User: The target is the carbon storage regulator from Planctomycetaceae.

Target sequence: MGWIRKESALLVLSRKTGESLLINDFQVTVGWIRFNKVQLVVSGVGDMLPVKQMLYMNEKIKVTTEIEIVVVNIRDEKVRVGITAPPGTAIQRL

Starting minibinder: QHLRLIPVKLDGASDEENRIMNRIAARFQRRAFEAGYSQAQVDELLVENIQALIDELEAYLASQ

Backbone model:
């Protein structure tokens, strides 16, 4: 099941270790979760090497110049993320 | 530039829960604009405070 955003919005959802989101053609995977930080792994289209980033709560990464993911909360071995993206962005749980 | 309120969608929440969430988020953003913050500042404040707004939703639902 997936979402296509028809307007700019903040989408909030949770993922566990090893779970992924597909945002347009970028895959974002939770590499590991600790009580106060998480590793997100961003894989691109084609020959892009995965980019691993460690984030504390309230820190964010840019998947593209217009798509950001923020770590909202870490609880119960899940990370809650907020995704900010322009209209037309396709977001799907994998 | 005109000002915009960003809607919030909580995955896994009911349509009613998301309607209430959006009233809370809209109020927060309006108050920030009224306090003189720019669009970019309000957008950042929303992200920084989103967990607190979710907590407000949960408190409201618990009071029903």
């Amino acid at each position: 099941m997936g979402w296509i955003r028809k307007e700019s919005a903040l989408l909030v959802l949770s993922r566990k270790t090893g779970e992924s989101l597909l945002i347009n053609d970028f895959q974002v995977t939770v590499g590991w979760i600790r009580f106060n930080k998480v590793q997100l792994v961003v894989s691109g289209v084609g020959d892009m090497l995965p980019v691993k980033q460690m984030l504390y709560m309230n820190e964010k990464i840019k998947v593209t110049t217009e798509i950001e993911i923020v770590v909202v909360n870490i609880r119960d071995e899940k990370v809650r993320v907020g995704i900010t993206a322009p209209p037309g962005t396709a977001i799907q749980r994998l | 530039q005109h000002l915009r309120l960003i809607p919030v969608k909580l995955d896994g929440a009911s349509d009613e829960e998301n309607r209430i969430m959006n009233r809370i988020a809209a109020r927060f953003q309006r108050r920030a604009f009224e306090a003189g913050y720019s669009q970019a500042q309000v957008d950042e404040l929303l992200v920084e405070n989103i967990q607190a707004l979710i907590d407000e939703l949960e408190a409201y639902l618990a009071s029903q």

All structures and binding outcomes here are computed rather than measured.

The first step is I6M, in a binder loop where Ile6 rests against target Ala9. Does the variant gain or lose affinity?

Reply: It gains predicted affinity and becomes the best design so far. Met6 keeps Ala9 and also reaches target Leu10, as does binder Val47. The longer, flexible side chain probably fits this nonpolar patch better.

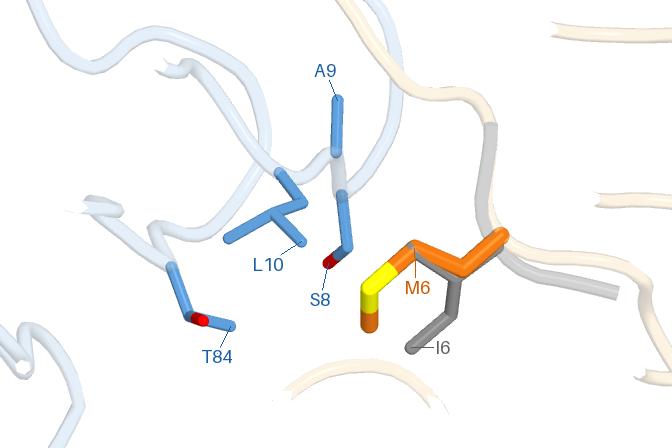
I6M beside target Ala9, Leu10 and Thr84, with the old side chain gray, the new one orange and target residues blue. Each close-up shows one of several predicted models, with close polar atoms joined by dashes; the description keeps to bonds found in a majority of the models.

User: In the binder's second helix, Val47 touches target Leu10 and Val70, while Gln51 meets target Asn73 and hydrogen-bonds to Arg80. Does V47F with Q51E weaken binding?

Reply: Yes, predicted binding falls sharply, and the binder cannot be placed reliably. Phenylalanine may crowd the interface, but either swap could be responsible.

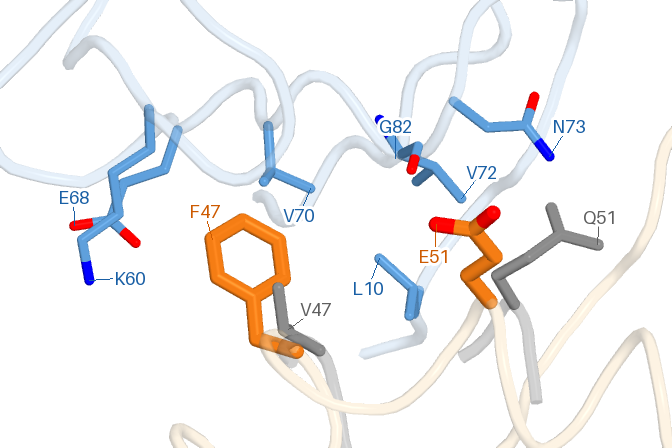
V47F and Q51E with target Leu10, Val70, Val72 and Asn73.

User: Ile54, on the same helix, lies against target Arg80. Would I54Y make a stronger or weaker binder?

Reply: Much weaker, by prediction. Tyr54 touches Arg80 and hydrogen-bonds to it, but binder Gln51 loses its own bond there, and binder Val47 leaves target Leu10. The ring seems to disturb the helix's fit, despite a new salt bridge from binder Glu58 to target Arg75.

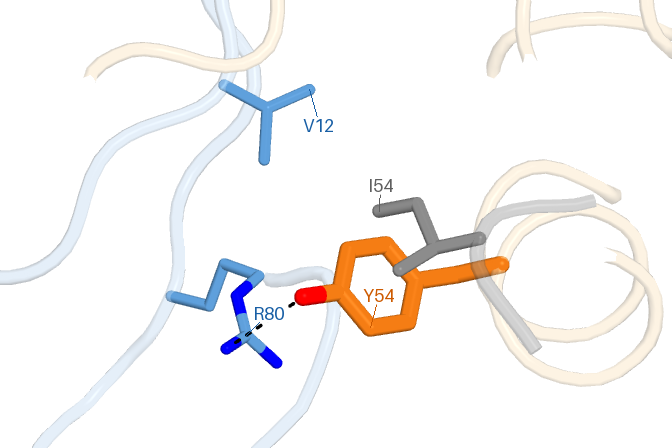
I54Y with target Val12 and Arg80.

User: Leu46, also on that helix, contacts target Leu10. Would L46I be worth keeping?

Reply: No, modelled binding declines steeply. Ile46 has no consistent contact with the target. Branching nearer the backbone probably leaves it short of Leu10.

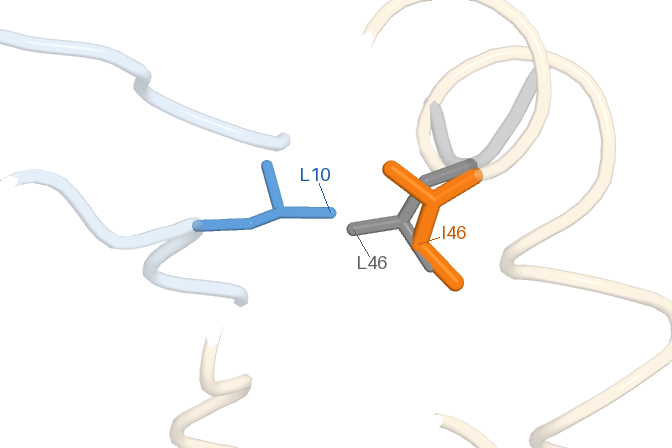
L46I with target Leu10.

User: Binder loop residue Asp11 touches target Trp3 and Leu13, pairs backbones with Val12 and forms a salt bridge with Arg93. Binder Ile54 leans on target Arg80. What would you expect from D11E with I54V?

Reply: Much weaker binding is expected. Glu11 keeps Val12 and Leu13 but loses Trp3 and Arg93, while Val54 only grazes Arg80. Binder Val47 loses target Leu10 and binder Gln51 its bond to Arg80, although binder Glu58 gains salt bridges to target Arg75 and Arg80. Either swap could account for the decline.

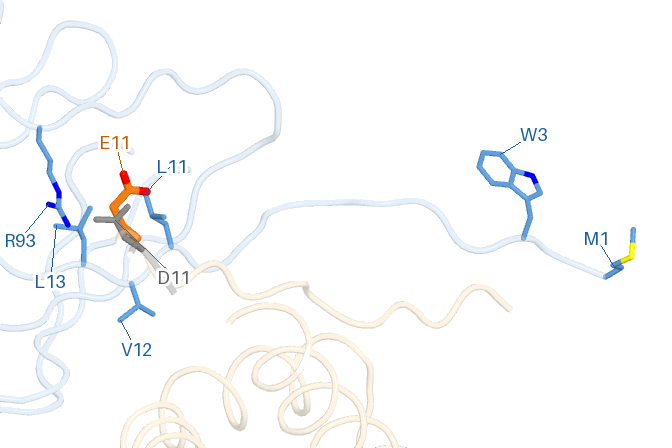
D11E with target Trp3, Val12, Leu13 and Arg93.

User: Say what L46W, replacing the binder leucine that meets target Leu10, does to the interaction.

Reply: It greatly loosens the predicted interaction, leaving no trustworthy bound arrangement. Tryptophan's double ring may be too large for the space.

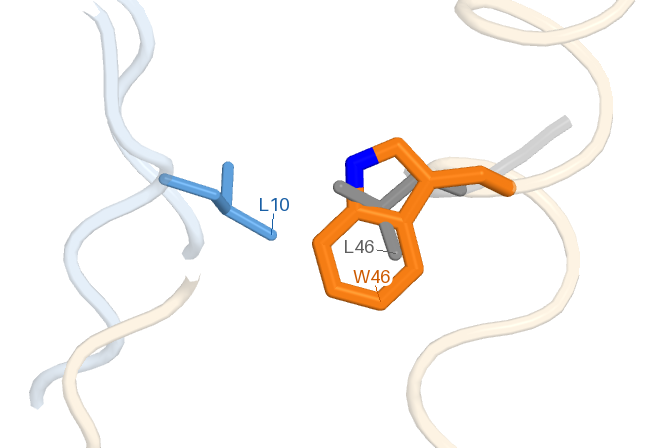
L46W with target Leu10.

User: Does I54Q, at the binder's contact with target Arg80, gain or lose affinity against the best design so far?

Reply: It loses a great deal of computed affinity, and the complex is too uncertain to read contacts from. Polar glutamine may be a poor substitute for isoleucine against the arginine's hydrocarbon stem.

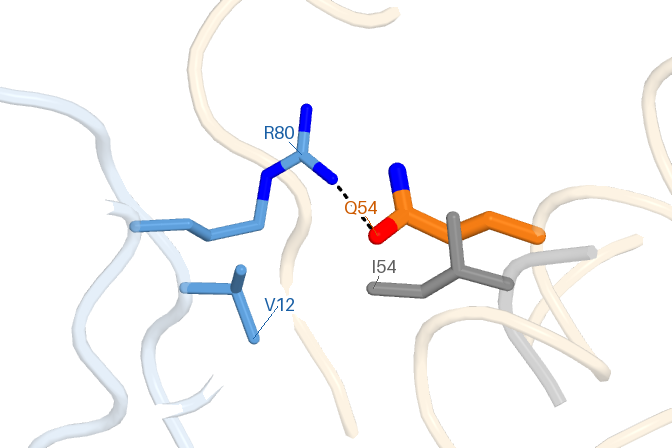
I54Q with target Val12 and Arg80.

User: Gln39, in the binder's second helix, makes no lasting target contact. Does Q39E weaken binding?

Reply: Yes, it is predicted to. Glu39 makes no lasting contact either, so the contacts do not explain the loss.

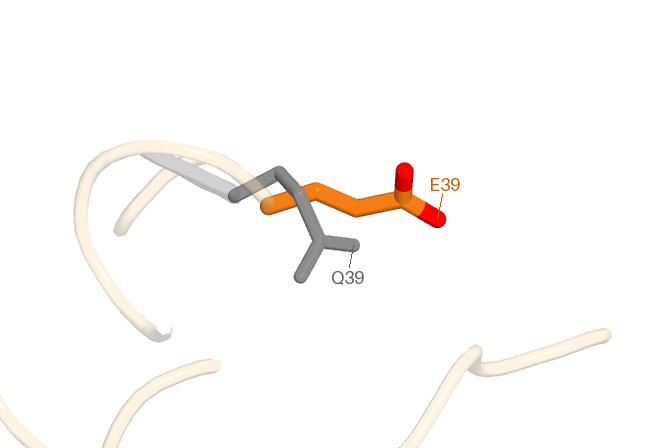
Q39E, with no target residue close enough to draw.

User: Binder strand residue Lys9 forms backbone hydrogen bonds with target Leu10 and Val12 and touches Leu11. Binder Asp11 holds the salt bridge to target Arg93. Would K9Y with D11H be stronger or weaker?

Reply: Neither; predicted binding is comparable, and the pair is not carried forward. Tyr9 retains the same contacts, as might be expected where the backbone does the pairing. His11 keeps target Val12 and Leu13, loses Trp3, and meets Arg93 through packing and a hydrogen bond, which may compensate for the salt bridge.

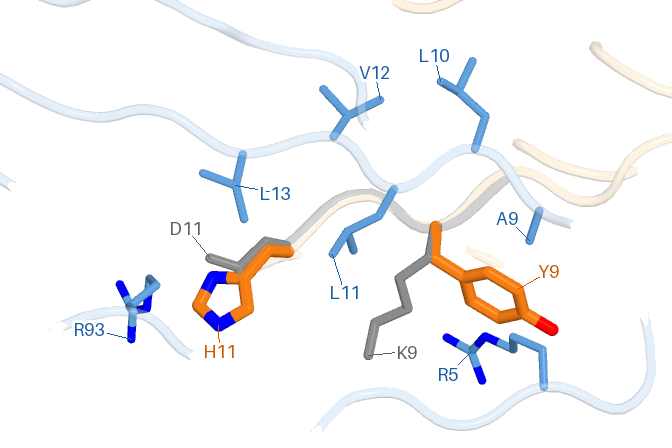
K9Y and D11H with target Leu10, Leu11, Val12, Leu13 and Arg93.

User: Binder Met6 covers target Ala9 and Leu10, and binder Asp11 engages target Trp3, Val12, Leu13 and Arg93. Would M6S with D11Y be worth adopting?

Reply: No, computed binding drops heavily. Ser6 has no stable hold on the target, while Tyr11 makes the same contacts as His11 did. That suggests losing methionine's packing is the main cost, though this step does not separate the swaps.

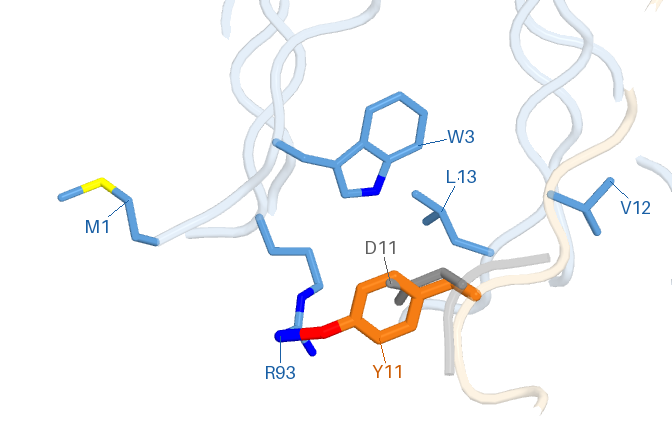
D11Y with target Trp3, Val12, Leu13 and Arg93.

User: Tyr37 sits in a binder loop without regular target contact. What should Y37K do to binding, if anything?

Reply: It is predicted to strengthen it, and Lys37 joins Met6 in the best design so far. The lysine has no regular target contact either, so the gain has no evident explanation at the interface.

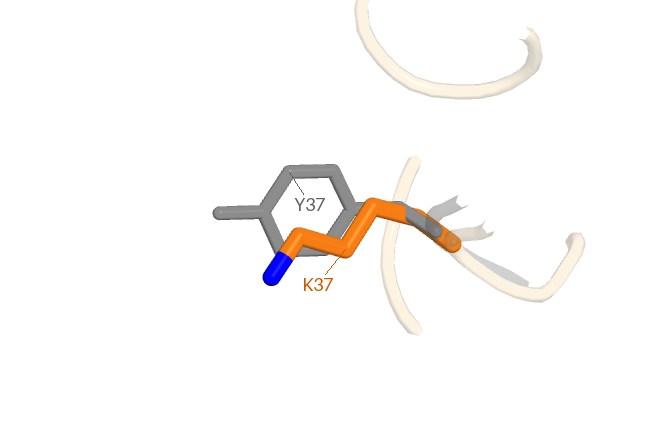
Y37K, with no target residue near enough to show.

User: Binder strand residue Val8 now just brushes target Leu10 and Val12. What does V8L do to the interaction?

Reply: It loosens the modelled interaction considerably. Leu8 settles against target Leu10, but binder Val47 loses its contact there. The larger side chain may keep the helix from sitting closely, and leucine also favors strands less than valine does.

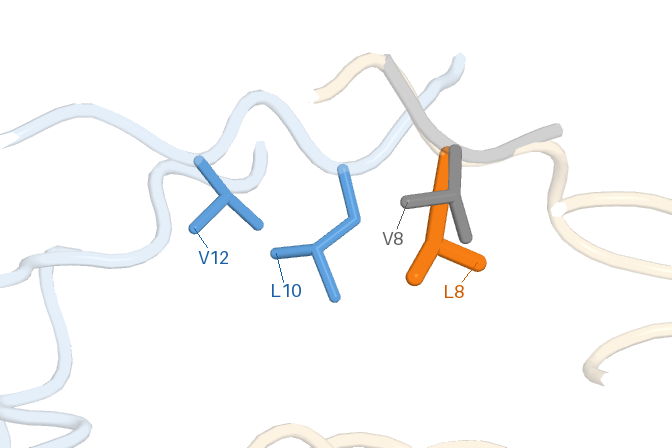
V8L with target Leu10 and Val12.

User: Ile50, in the binder's second helix, rests on target Leu10 and Val72. Does I50Q gain or lose affinity?

Reply: It loses predicted affinity by a wide margin, and no dependable placement emerges. A polar amide probably suits these two hydrophobic residues poorly.

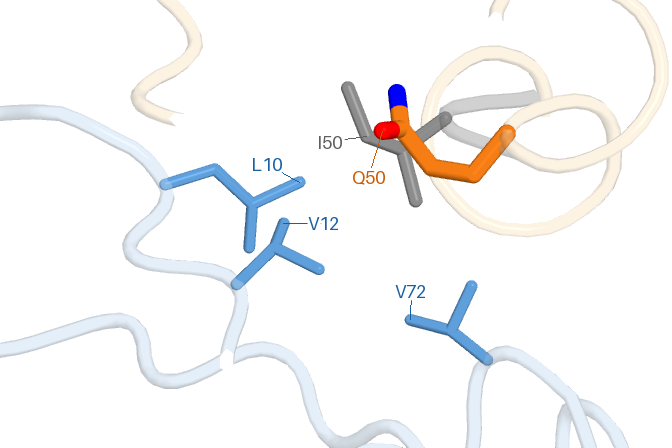
I50Q with target Leu10, Val12 and Val72.

User: Binder loop residue Leu5 has no persistent target contact, while binder Leu46 touches target Leu10. Does L5P with L46F weaken binding?

Reply: No, it strengthens predicted binding, and both swaps enter the best design so far. Pro5 also lacks a persistent contact, and Phe46 lies against target Leu10. Binder Met6 gains target Thr84, while binder Val47 loses Leu10 and binder Glu44 loses its salt bridge to target Lys60. Phenylalanine may offer the reach isoleucine lacks without tryptophan's bulk, and proline may steady the loop, but neither swap alone can be credited.

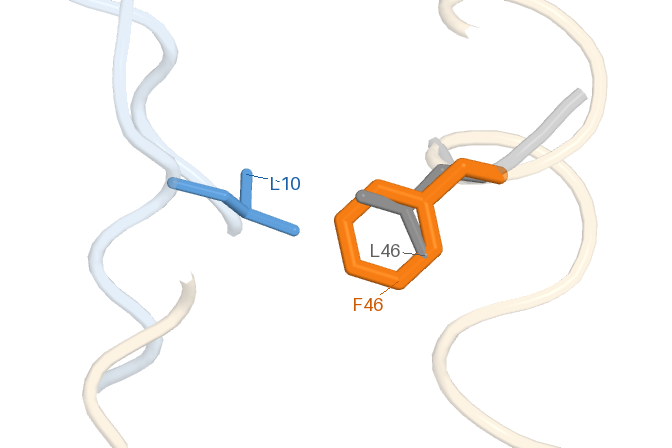
L46F with target Leu10.

User: Binder Lys9 pairs with the target strand at Leu10 and Val12, and binder Ile54 contacts target Arg80. Would K9Y with I54Q give a stronger or weaker binder?

Reply: A far weaker one, in the predictions. Tyr9 preserves the strand contacts, but Gln54 only skims target Val12 and Arg80. I54Q is the likelier cause, since it also does badly alone.

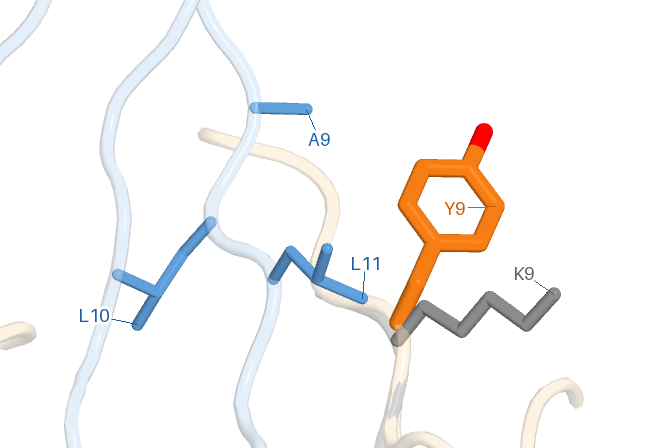
K9Y with target Ala9, Leu10 and Leu11.

User: Binder Gln51 touches target Val72 and Asn73 and hydrogen-bonds to Arg80. Is Q51H worth keeping?

Reply: Not especially; computed binding barely changes, so Gln51 stays. His51 keeps Val72 and hydrogen-bonds to target Asn58 instead. Binder Ile50 loses Val72, but binder Ile54 gains target Val12, and binder Asp55 and Glu58 form salt bridges with target Arg75. These changes may roughly cancel.

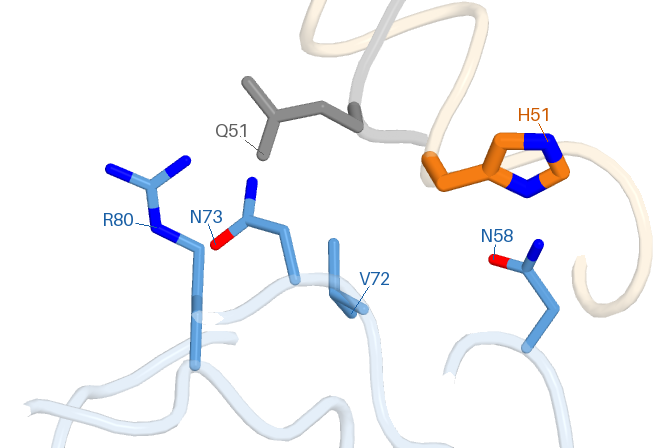
Q51H with target Asn58, Val72, Asn73 and Arg80.

User: In the binder's second helix, Asp43 has no firm target contact and Phe46 meets target Leu10. What would you expect from D43E with F46L?

Reply: Weaker binding is expected, so the pair is dropped. Glu43 forms no firm contact, and Leu46 still touches Leu10. Binder Pro7, Asp11 and Val47 even gain target Glu7, Trp3 and Leu10, respectively. Phenylalanine may fill the space better than leucine, but D43E could contribute too.

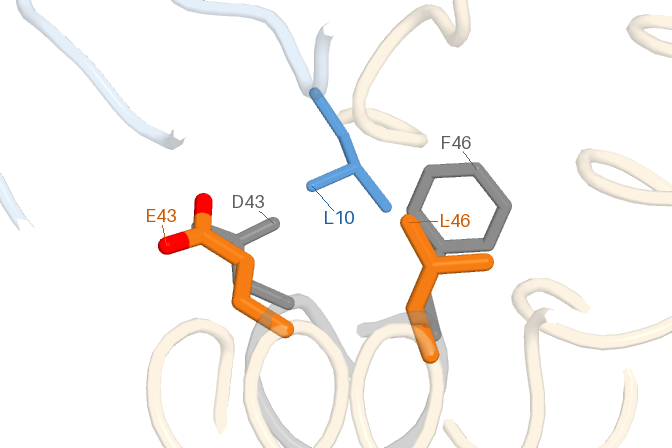
F46L and D43E with target Leu10.

User: Which design is best overall?

Reply: The one carrying L5P, I6M, Y37K and L46F. It is predicted to bind far better than the starting design, with a confidently modelled interface.

Final sequence: QHLRPMPVKLDGASDEENRIMNRIAARFQRRAFEAGKSQAQVDELFVENIQALIDELEAYLASQ

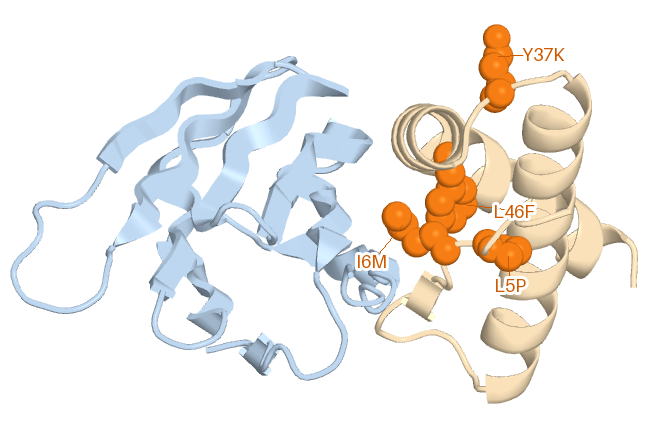
The final complex, with the target pale blue, the binder pale orange and the side chains from L5P, I6M, Y37K and L46F as orange spheres.

User: What does this target want from a binder?

Reply: The predictions favor backbone pairing supported by closely fitted hydrophobic side chains. Binder Pro7, Lys9 and Asp11 hydrogen-bond to the backbone of target Leu10 and Val12, and the binder's own Leu10 rests on that valine. Along this stretch of the binder, they favor methionine at 6, compact valine at 8, and probably a residue at 11 that engages target Arg93. Tyr9 with His11 is tolerated.

On the binder's second helix, they favor Phe46 and Ile50 against target Leu10, Val47 against target Val70, and Ile54 against target Arg80, with hydrogen-bonding glutamine or histidine at 51. Phe46's gain comes together with Pro5, and Lys37 helps for unclear reasons.

The predictions argue against leucine at binder position 8, glutamate at 39, isoleucine or tryptophan at 46, glutamine at 50 or 54, and tyrosine at 54. V47F with Q51E, D11E with I54V, and M6S with D11Y fare badly as pairs. Extra salt bridges do not appear to rescue a poorly fitting side chain.